Q: The target is a siderophore-interacting protein C-terminal domain-containing protein from Agromyces.

Target sequence: MASRMRKPDPEGPRVLLAGDAADLPAMRQRLGECDPRTAGIVFVEVLSPLQIVRLDGPAGVAVHWLFRERRRGPIALRGEVLVGAVDAWLDEWMRADGGTRIEIWLGARTSSIVNAYARDLEHELAATS

Starting minibinder: EPSIQPFEESVRRFRSFVEKYVRTVVASARNGELTPELIRNHVANLEELIQIARRLEEEARRR

A: All structures and effects on binding here are computed predictions, with nothing measured.

Q: The first step changes binder Lys20 to Asn in helix 1 and Ala44 to Leu in helix 2. Lys20 forms a salt bridge with target Glu69 and hydrogen bonds to the backbone of Arg70 and Gly73, while Ala44 rests against target Arg78. Does the pair impair binding?

A: No, it improves predicted binding, and this variant becomes the parent, the design to build on. Asn20 only grazes target Arg70, Leu44 stays against Arg78, and binder Asn45 gains a hydrogen bond to that arginine. Leucine may cover the arginine's hydrocarbon stem better, but this step alone cannot separate the substitutions.

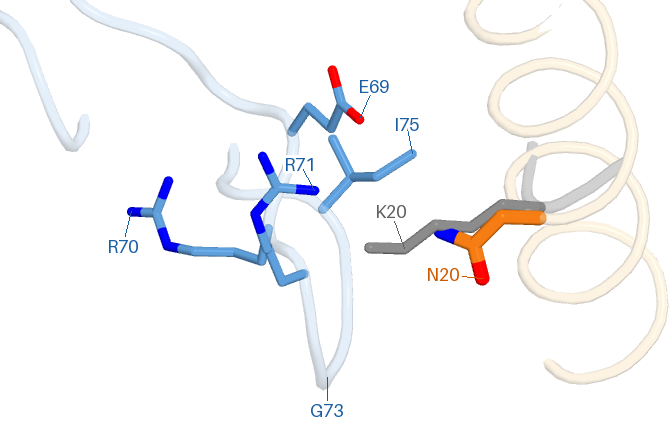
Binder Lys20 to Asn, with the old side chain gray, the new one orange, and target residues including Glu69, Arg70 and Gly73 blue. Only one of the repeated predictions is pictured each time, with dashes for its possible hydrogen bonds; the discussion ignores those that don't recur across predictions.

Q: Next come binder Phe17 to Tyr in helix 1 and Asn41 to Asp in helix 2. Phe17 touches target Leu47, Glu69 and Ile75, and Asn41 touches target Arg78. Gain, loss or no change?

A: A predicted loss, so the parent stays. Tyr17 hydrogen bonds to target Ser48 and Glu69 but leaves Ile75, while Asp41 still touches target Arg78. Binder Arg13 and Phe14 lose target Leu50. The new bonds may not repay the lost packing, though either substitution could be responsible.

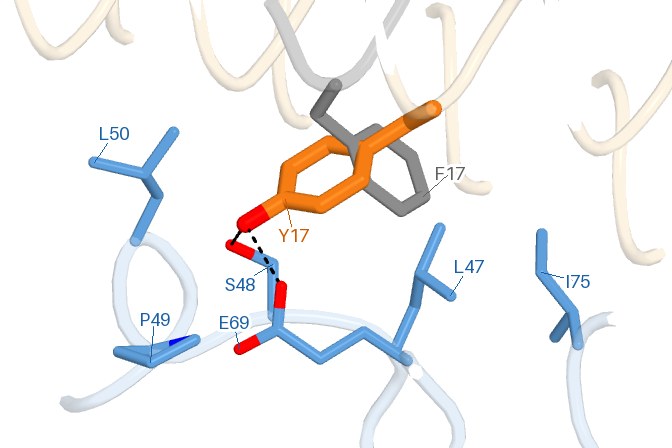
Binder Phe17 to Tyr, near target Leu47, Ser48, Glu69 and Ile75.

Q: Binder Gln5, in the N-terminal loop, just brushes target Leu50. True or false: Gln5 to Phe would boost affinity.

A: True, predicted affinity goes up, and Phe5 is carried forward. The ring lies against target Pro49 and Leu50, a nonpolar patch that probably suits it better than an amide. Nearby, binder Glu1 and Ile4 gain contact with target Val53 and Ile52, respectively.

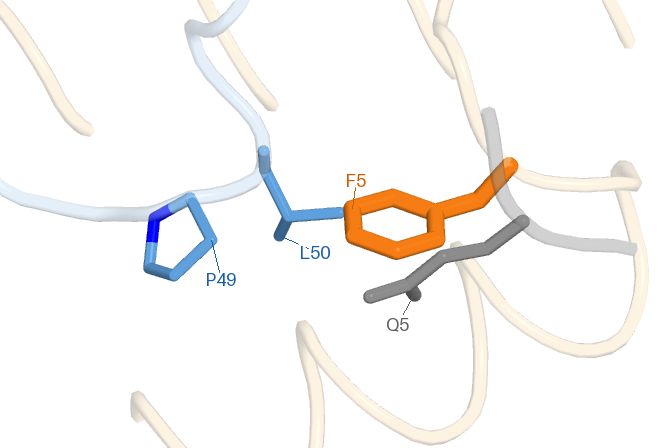
Binder Gln5 to Phe, beside target Pro49 and Leu50.

Q: In this parent, binder Asn20 hydrogen bonds to the backbone of target Arg70. Assess whether reverting Asn20 to Lys damages binding.

A: It doesn't; modelled binding is stable, and the parent keeps Asn20. Lysine makes the same backbone bond and touches target Ile75. Since either residue serves here, the earlier gain probably owes more to binder Leu44.

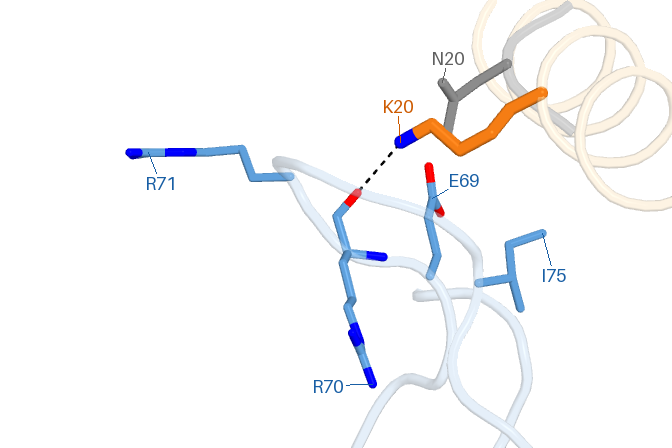
Binder Asn20 to Lys, with target Glu69, Arg70 and Ile75.

Q: Binder Phe5 sits on target Pro49 and Leu50. Binder Asn45, in helix 2, touches target Leu47 and hydrogen bonds to Arg68 and Arg78. Is the binder worse than the parent after Phe5 to Arg and Asn45 to Asp?

A: Yes, it is predicted to bind far worse. Asp45 forms salt bridges with both target arginines, but Arg5 finds no stable contact, and binder Glu1, Ile4 and Arg13 lose packing too. Releasing the loop from the nonpolar patch is a plausible cause, although Asp45 may also contribute.

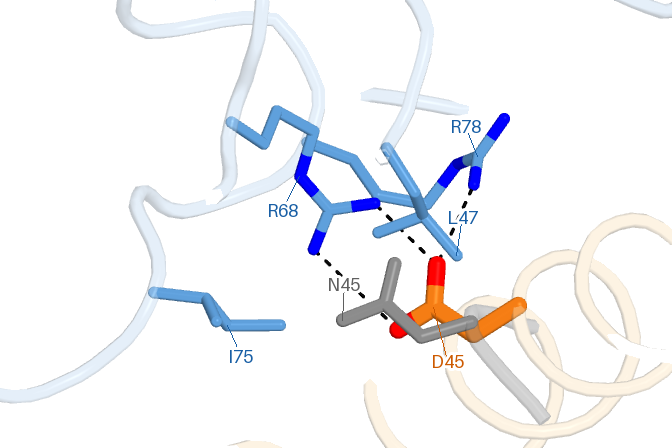
Binder Asn45 to Asp, near target Leu47, Arg68 and Arg78.

Q: Binder Leu49, in helix 2, makes only glancing contact with target Leu47. Does Leu49 to Phe impair binding?

A: Yes, predicted binding is severely impaired. Phe49 has no lasting hold on the target. Binder Asn41 gains target Leu77, but the binder loses hydrogen bonds to target Thr110 and Ser112, and its Phe17 leaves target Ile75. The bulkier ring may disturb how the binder's helices sit together.

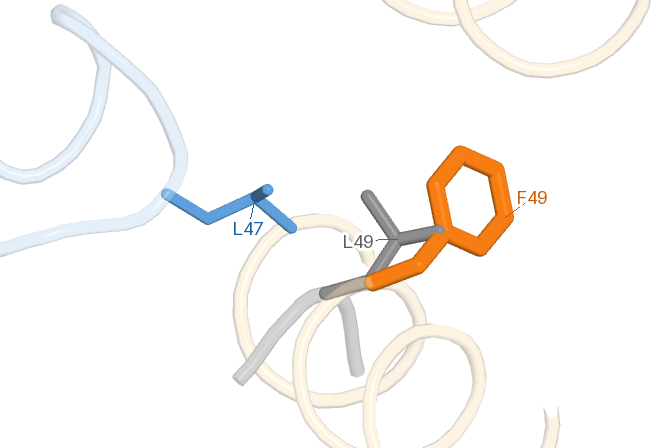
Binder Leu49 to Phe, shown with target Leu47.

Q: Now binder Arg40 to Thr comes with Asn45 to Met, both in helix 2. Arg40 hydrogen bonds to the backbone of target Thr110, and Asn45 engages target Leu47, Arg68 and Arg78. Gain, loss or no change?

A: A large predicted loss. This variant cannot be placed reliably on the target, so there are no new contacts to explain it. Methionine lacks the amide that bonds to the target arginines, which could matter, but the effect of Thr40 cannot be separated out.

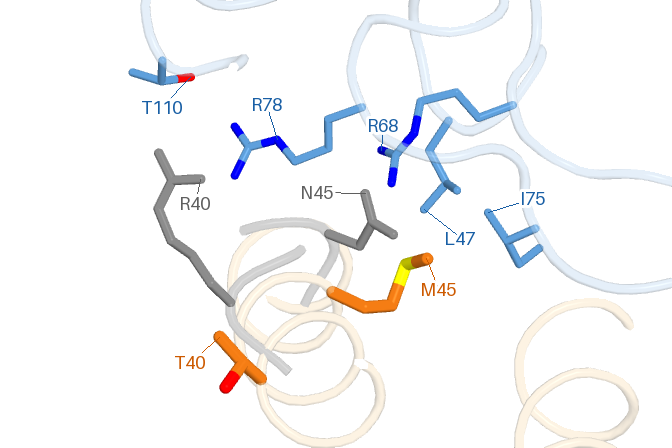
Binder Asn45 to Met and Arg40 to Thr, with target Leu47, Arg68, Arg78 and Thr110.

Q: Binder Glu48, in helix 2, forms salt bridges with target Arg68 and Arg78. It also lies against target Leu47 and hydrogen bonds to that residue's backbone and to Gln51. True or false: Glu48 to Gln would boost affinity.

A: False; computed affinity drops sharply. Of those contacts, Gln48 retains only the bond to target Gln51, and binder Glu37, Arg40 and Asn41 also lose contacts. Glutamine is nearly the same shape as glutamate, which points to the negative charge as the important feature.

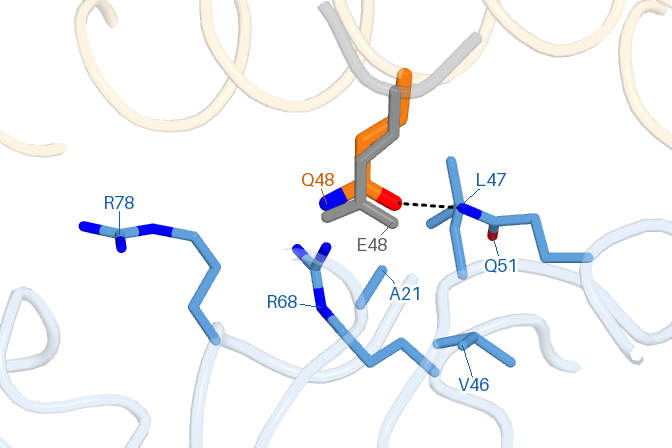
Binder Glu48 to Gln, among target Leu47, Gln51, Arg68 and Arg78.

Q: The parent still has Glu48 pairing with those two target arginines. Assess whether Glu48 to Pro damages binding.

A: It does; modelled binding suffers badly. Pro48 touches only target Leu47, and binder Asn45 loses its hydrogen bond to target Arg78. The missing charge probably matters again, and proline may also strain the helix.

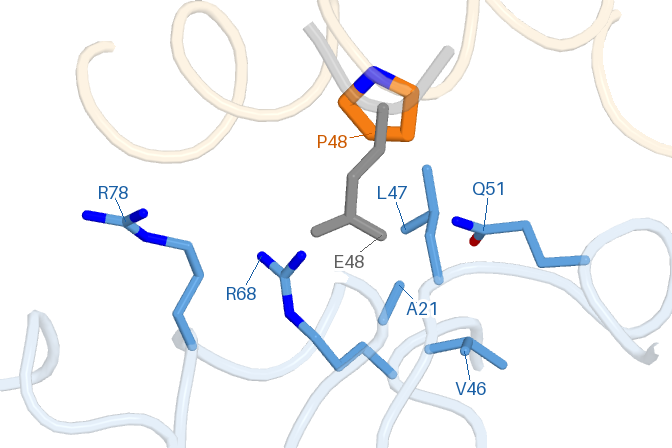
Binder Glu48 to Pro, with target Leu47, Gln51, Arg68 and Arg78.

Q: Is the binder worse than the parent after Glu48 to Tyr, which replaces the same salt-bridging residue?

A: Yes, it is expected to bind much worse. Tyr48 fits against target Ala21, Leu47 and Gln51 and hydrogen bonds to Arg78, but both salt bridges are gone. Added packing apparently cannot stand in for the carboxylate.

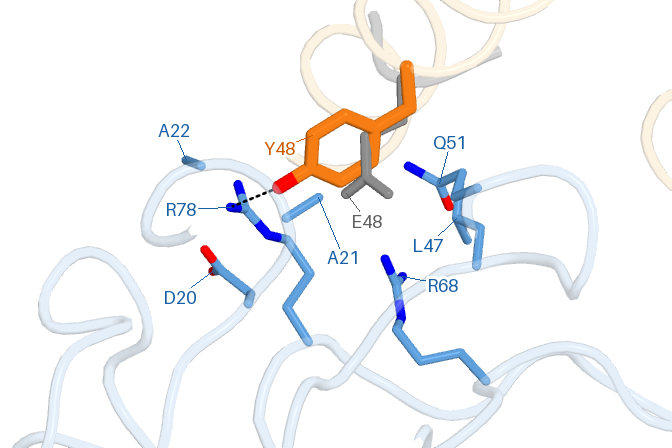
Binder Glu48 to Tyr, near target Ala21, Leu47, Gln51 and Arg78.

Q: Back in helix 1, binder Phe17 contacts target Leu47, Glu69 and Ile75. Does Phe17 to Leu impair binding?

A: No, it improves predicted binding, and this becomes the parent. Leu17 settles against target Ser48 and Glu69, while binder Leu49 now rests on target Leu47. A smaller nonpolar side chain may let the helices seat more comfortably around that target leucine.

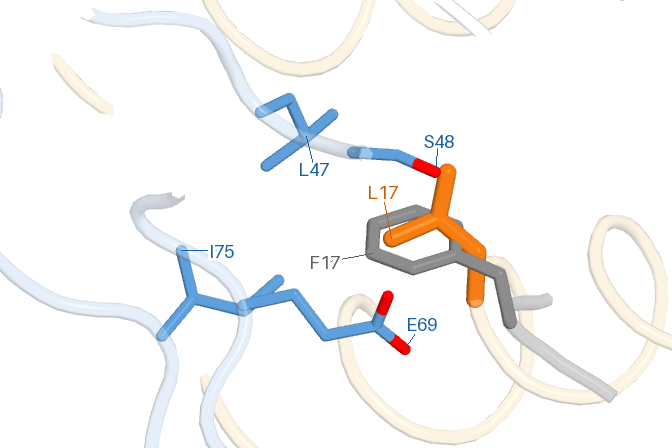
Binder Phe17 to Leu, beside target Leu47, Ser48, Glu69 and Ile75.

Q: Binder Phe5 covers target Pro49 and Leu50. Gain, loss or no change from Phe5 to Tyr?

A: Essentially no change in the prediction, so Phe5 stays. Tyrosine covers the same two residues, suggesting that the ring does the work and the hydroxyl is simply tolerated.

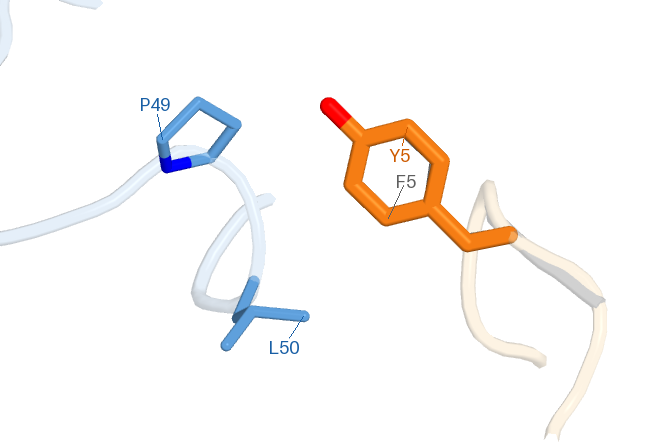
Binder Phe5 to Tyr, next to target Pro49 and Leu50.

Q: Binder Thr24, in helix 1, touches target Pro74 and hydrogen bonds to the backbone of Ile75. True or false: Thr24 to Leu would boost affinity.

A: False; predicted affinity stays about level, and Thr24 remains. Leu24 gives up both contacts and leans on target Ile75 instead, while other contacts come and go elsewhere. The new packing may roughly offset the lost hydrogen bond.

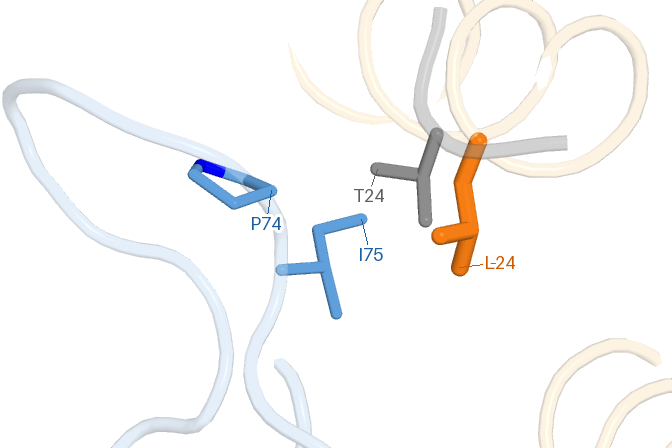
Binder Thr24 to Leu, with target Pro74 and Ile75.

Q: Binder Leu17 lies against target Ser48 and Glu69. Assess whether Leu17 to Tyr damages binding.

A: It does; computed binding suffers greatly. Tyr17 keeps those neighbours and adds target Pro49 and Leu50. However, binder Thr24 loses target Pro74 and Ile75, and binder Glu48 loses its packing against target Leu47. The large ring seems to gain local contacts at the expense of the wider fit.

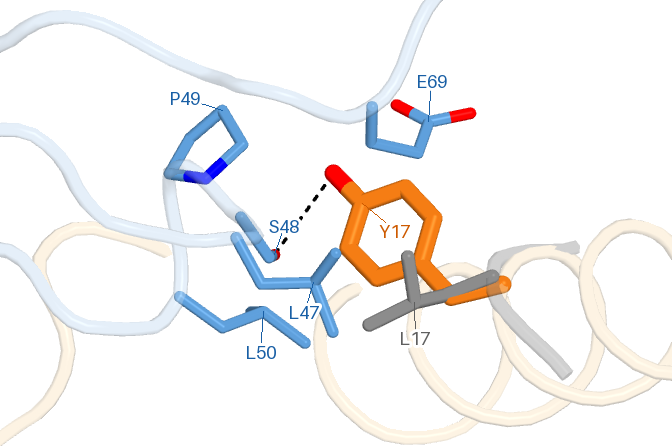
Binder Leu17 to Tyr, near target Ser48, Pro49, Leu50 and Glu69.

Q: Binder Ser10, in helix 1, scarcely reaches target Leu50. Is the binder worse than the parent after Ser10 to Tyr?

A: No, it is predicted to bind about the same, and the parent is unchanged. Tyr10 meets target Leu50, while binder Glu1 loses a salt bridge with target Arg28. With binder Phe5 and Arg13 already on that leucine, further cover may add little.

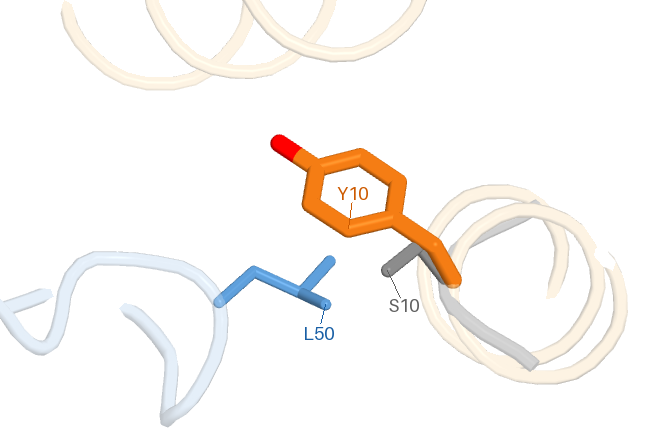
Binder Ser10 to Tyr, beside target Leu50.

Q: Does Leu17 to Ser, which replaces the binder side chain resting on target Ser48 and Glu69, impair binding?

A: Yes, predicted binding is impaired, so Leu17 stays. Ser17 hydrogen bonds to target Glu69 but loses leucine's packing, and binder Glu48 shifts its packing from target Leu47 to Ala21 and Gln51. Serine is probably too small and polar for a site where aromatic rings seem too bulky.

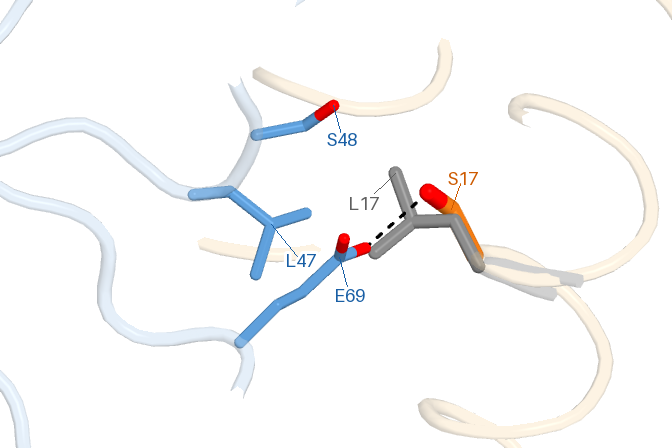
Binder Leu17 to Ser, with target Leu47, Ser48 and Glu69.

Q: Which variant ranks best overall?

A: The one carrying Gln5 to Phe, Phe17 to Leu, Lys20 to Asn and Ala44 to Leu. It is predicted to bind far better than the start, with a confidently modelled interface.

Final sequence: EPSIFPFEESVRRFRSLVENYVRTVVASARNGELTPELIRNHVLNLEELIQIARRLEEEARRR

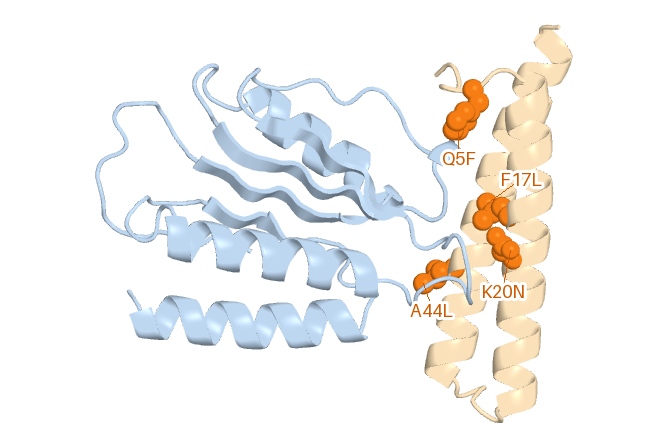
The final complex, with the target pale blue, the binder pale orange, and side chains that differ from the start as orange spheres.

Q: What does this target want from a binder?

A: The predictions favor a charged anchor flanked by nonpolar packing. On helix 2, they favor Glu48 facing target Arg68 and Arg78, since glutamine, proline and tyrosine all fare far worse. Binder Asn45 bonds to the same arginines and looks worth keeping, though its replacements appear only in paired substitutions. Leucine is the likely preference at binder position 44, against target Arg78.

In the binder's loop, they favor an aromatic ring at position 5, Phe or Tyr, over target Pro49 and Leu50. At binder position 17 they favor a medium-sized nonpolar residue, with Leu ahead of Phe, Tyr and Ser. Binder positions 10, 20 and 24 are more forgiving, accepting Tyr, Lys and Leu, respectively.

The binder changes they weigh against are removing the charge at 48, putting a ring at 17 or phenylalanine at 49, and shrinking 17 to serine. An extra local contact is no assurance of better predicted binding when other parts of the interface lose their hold.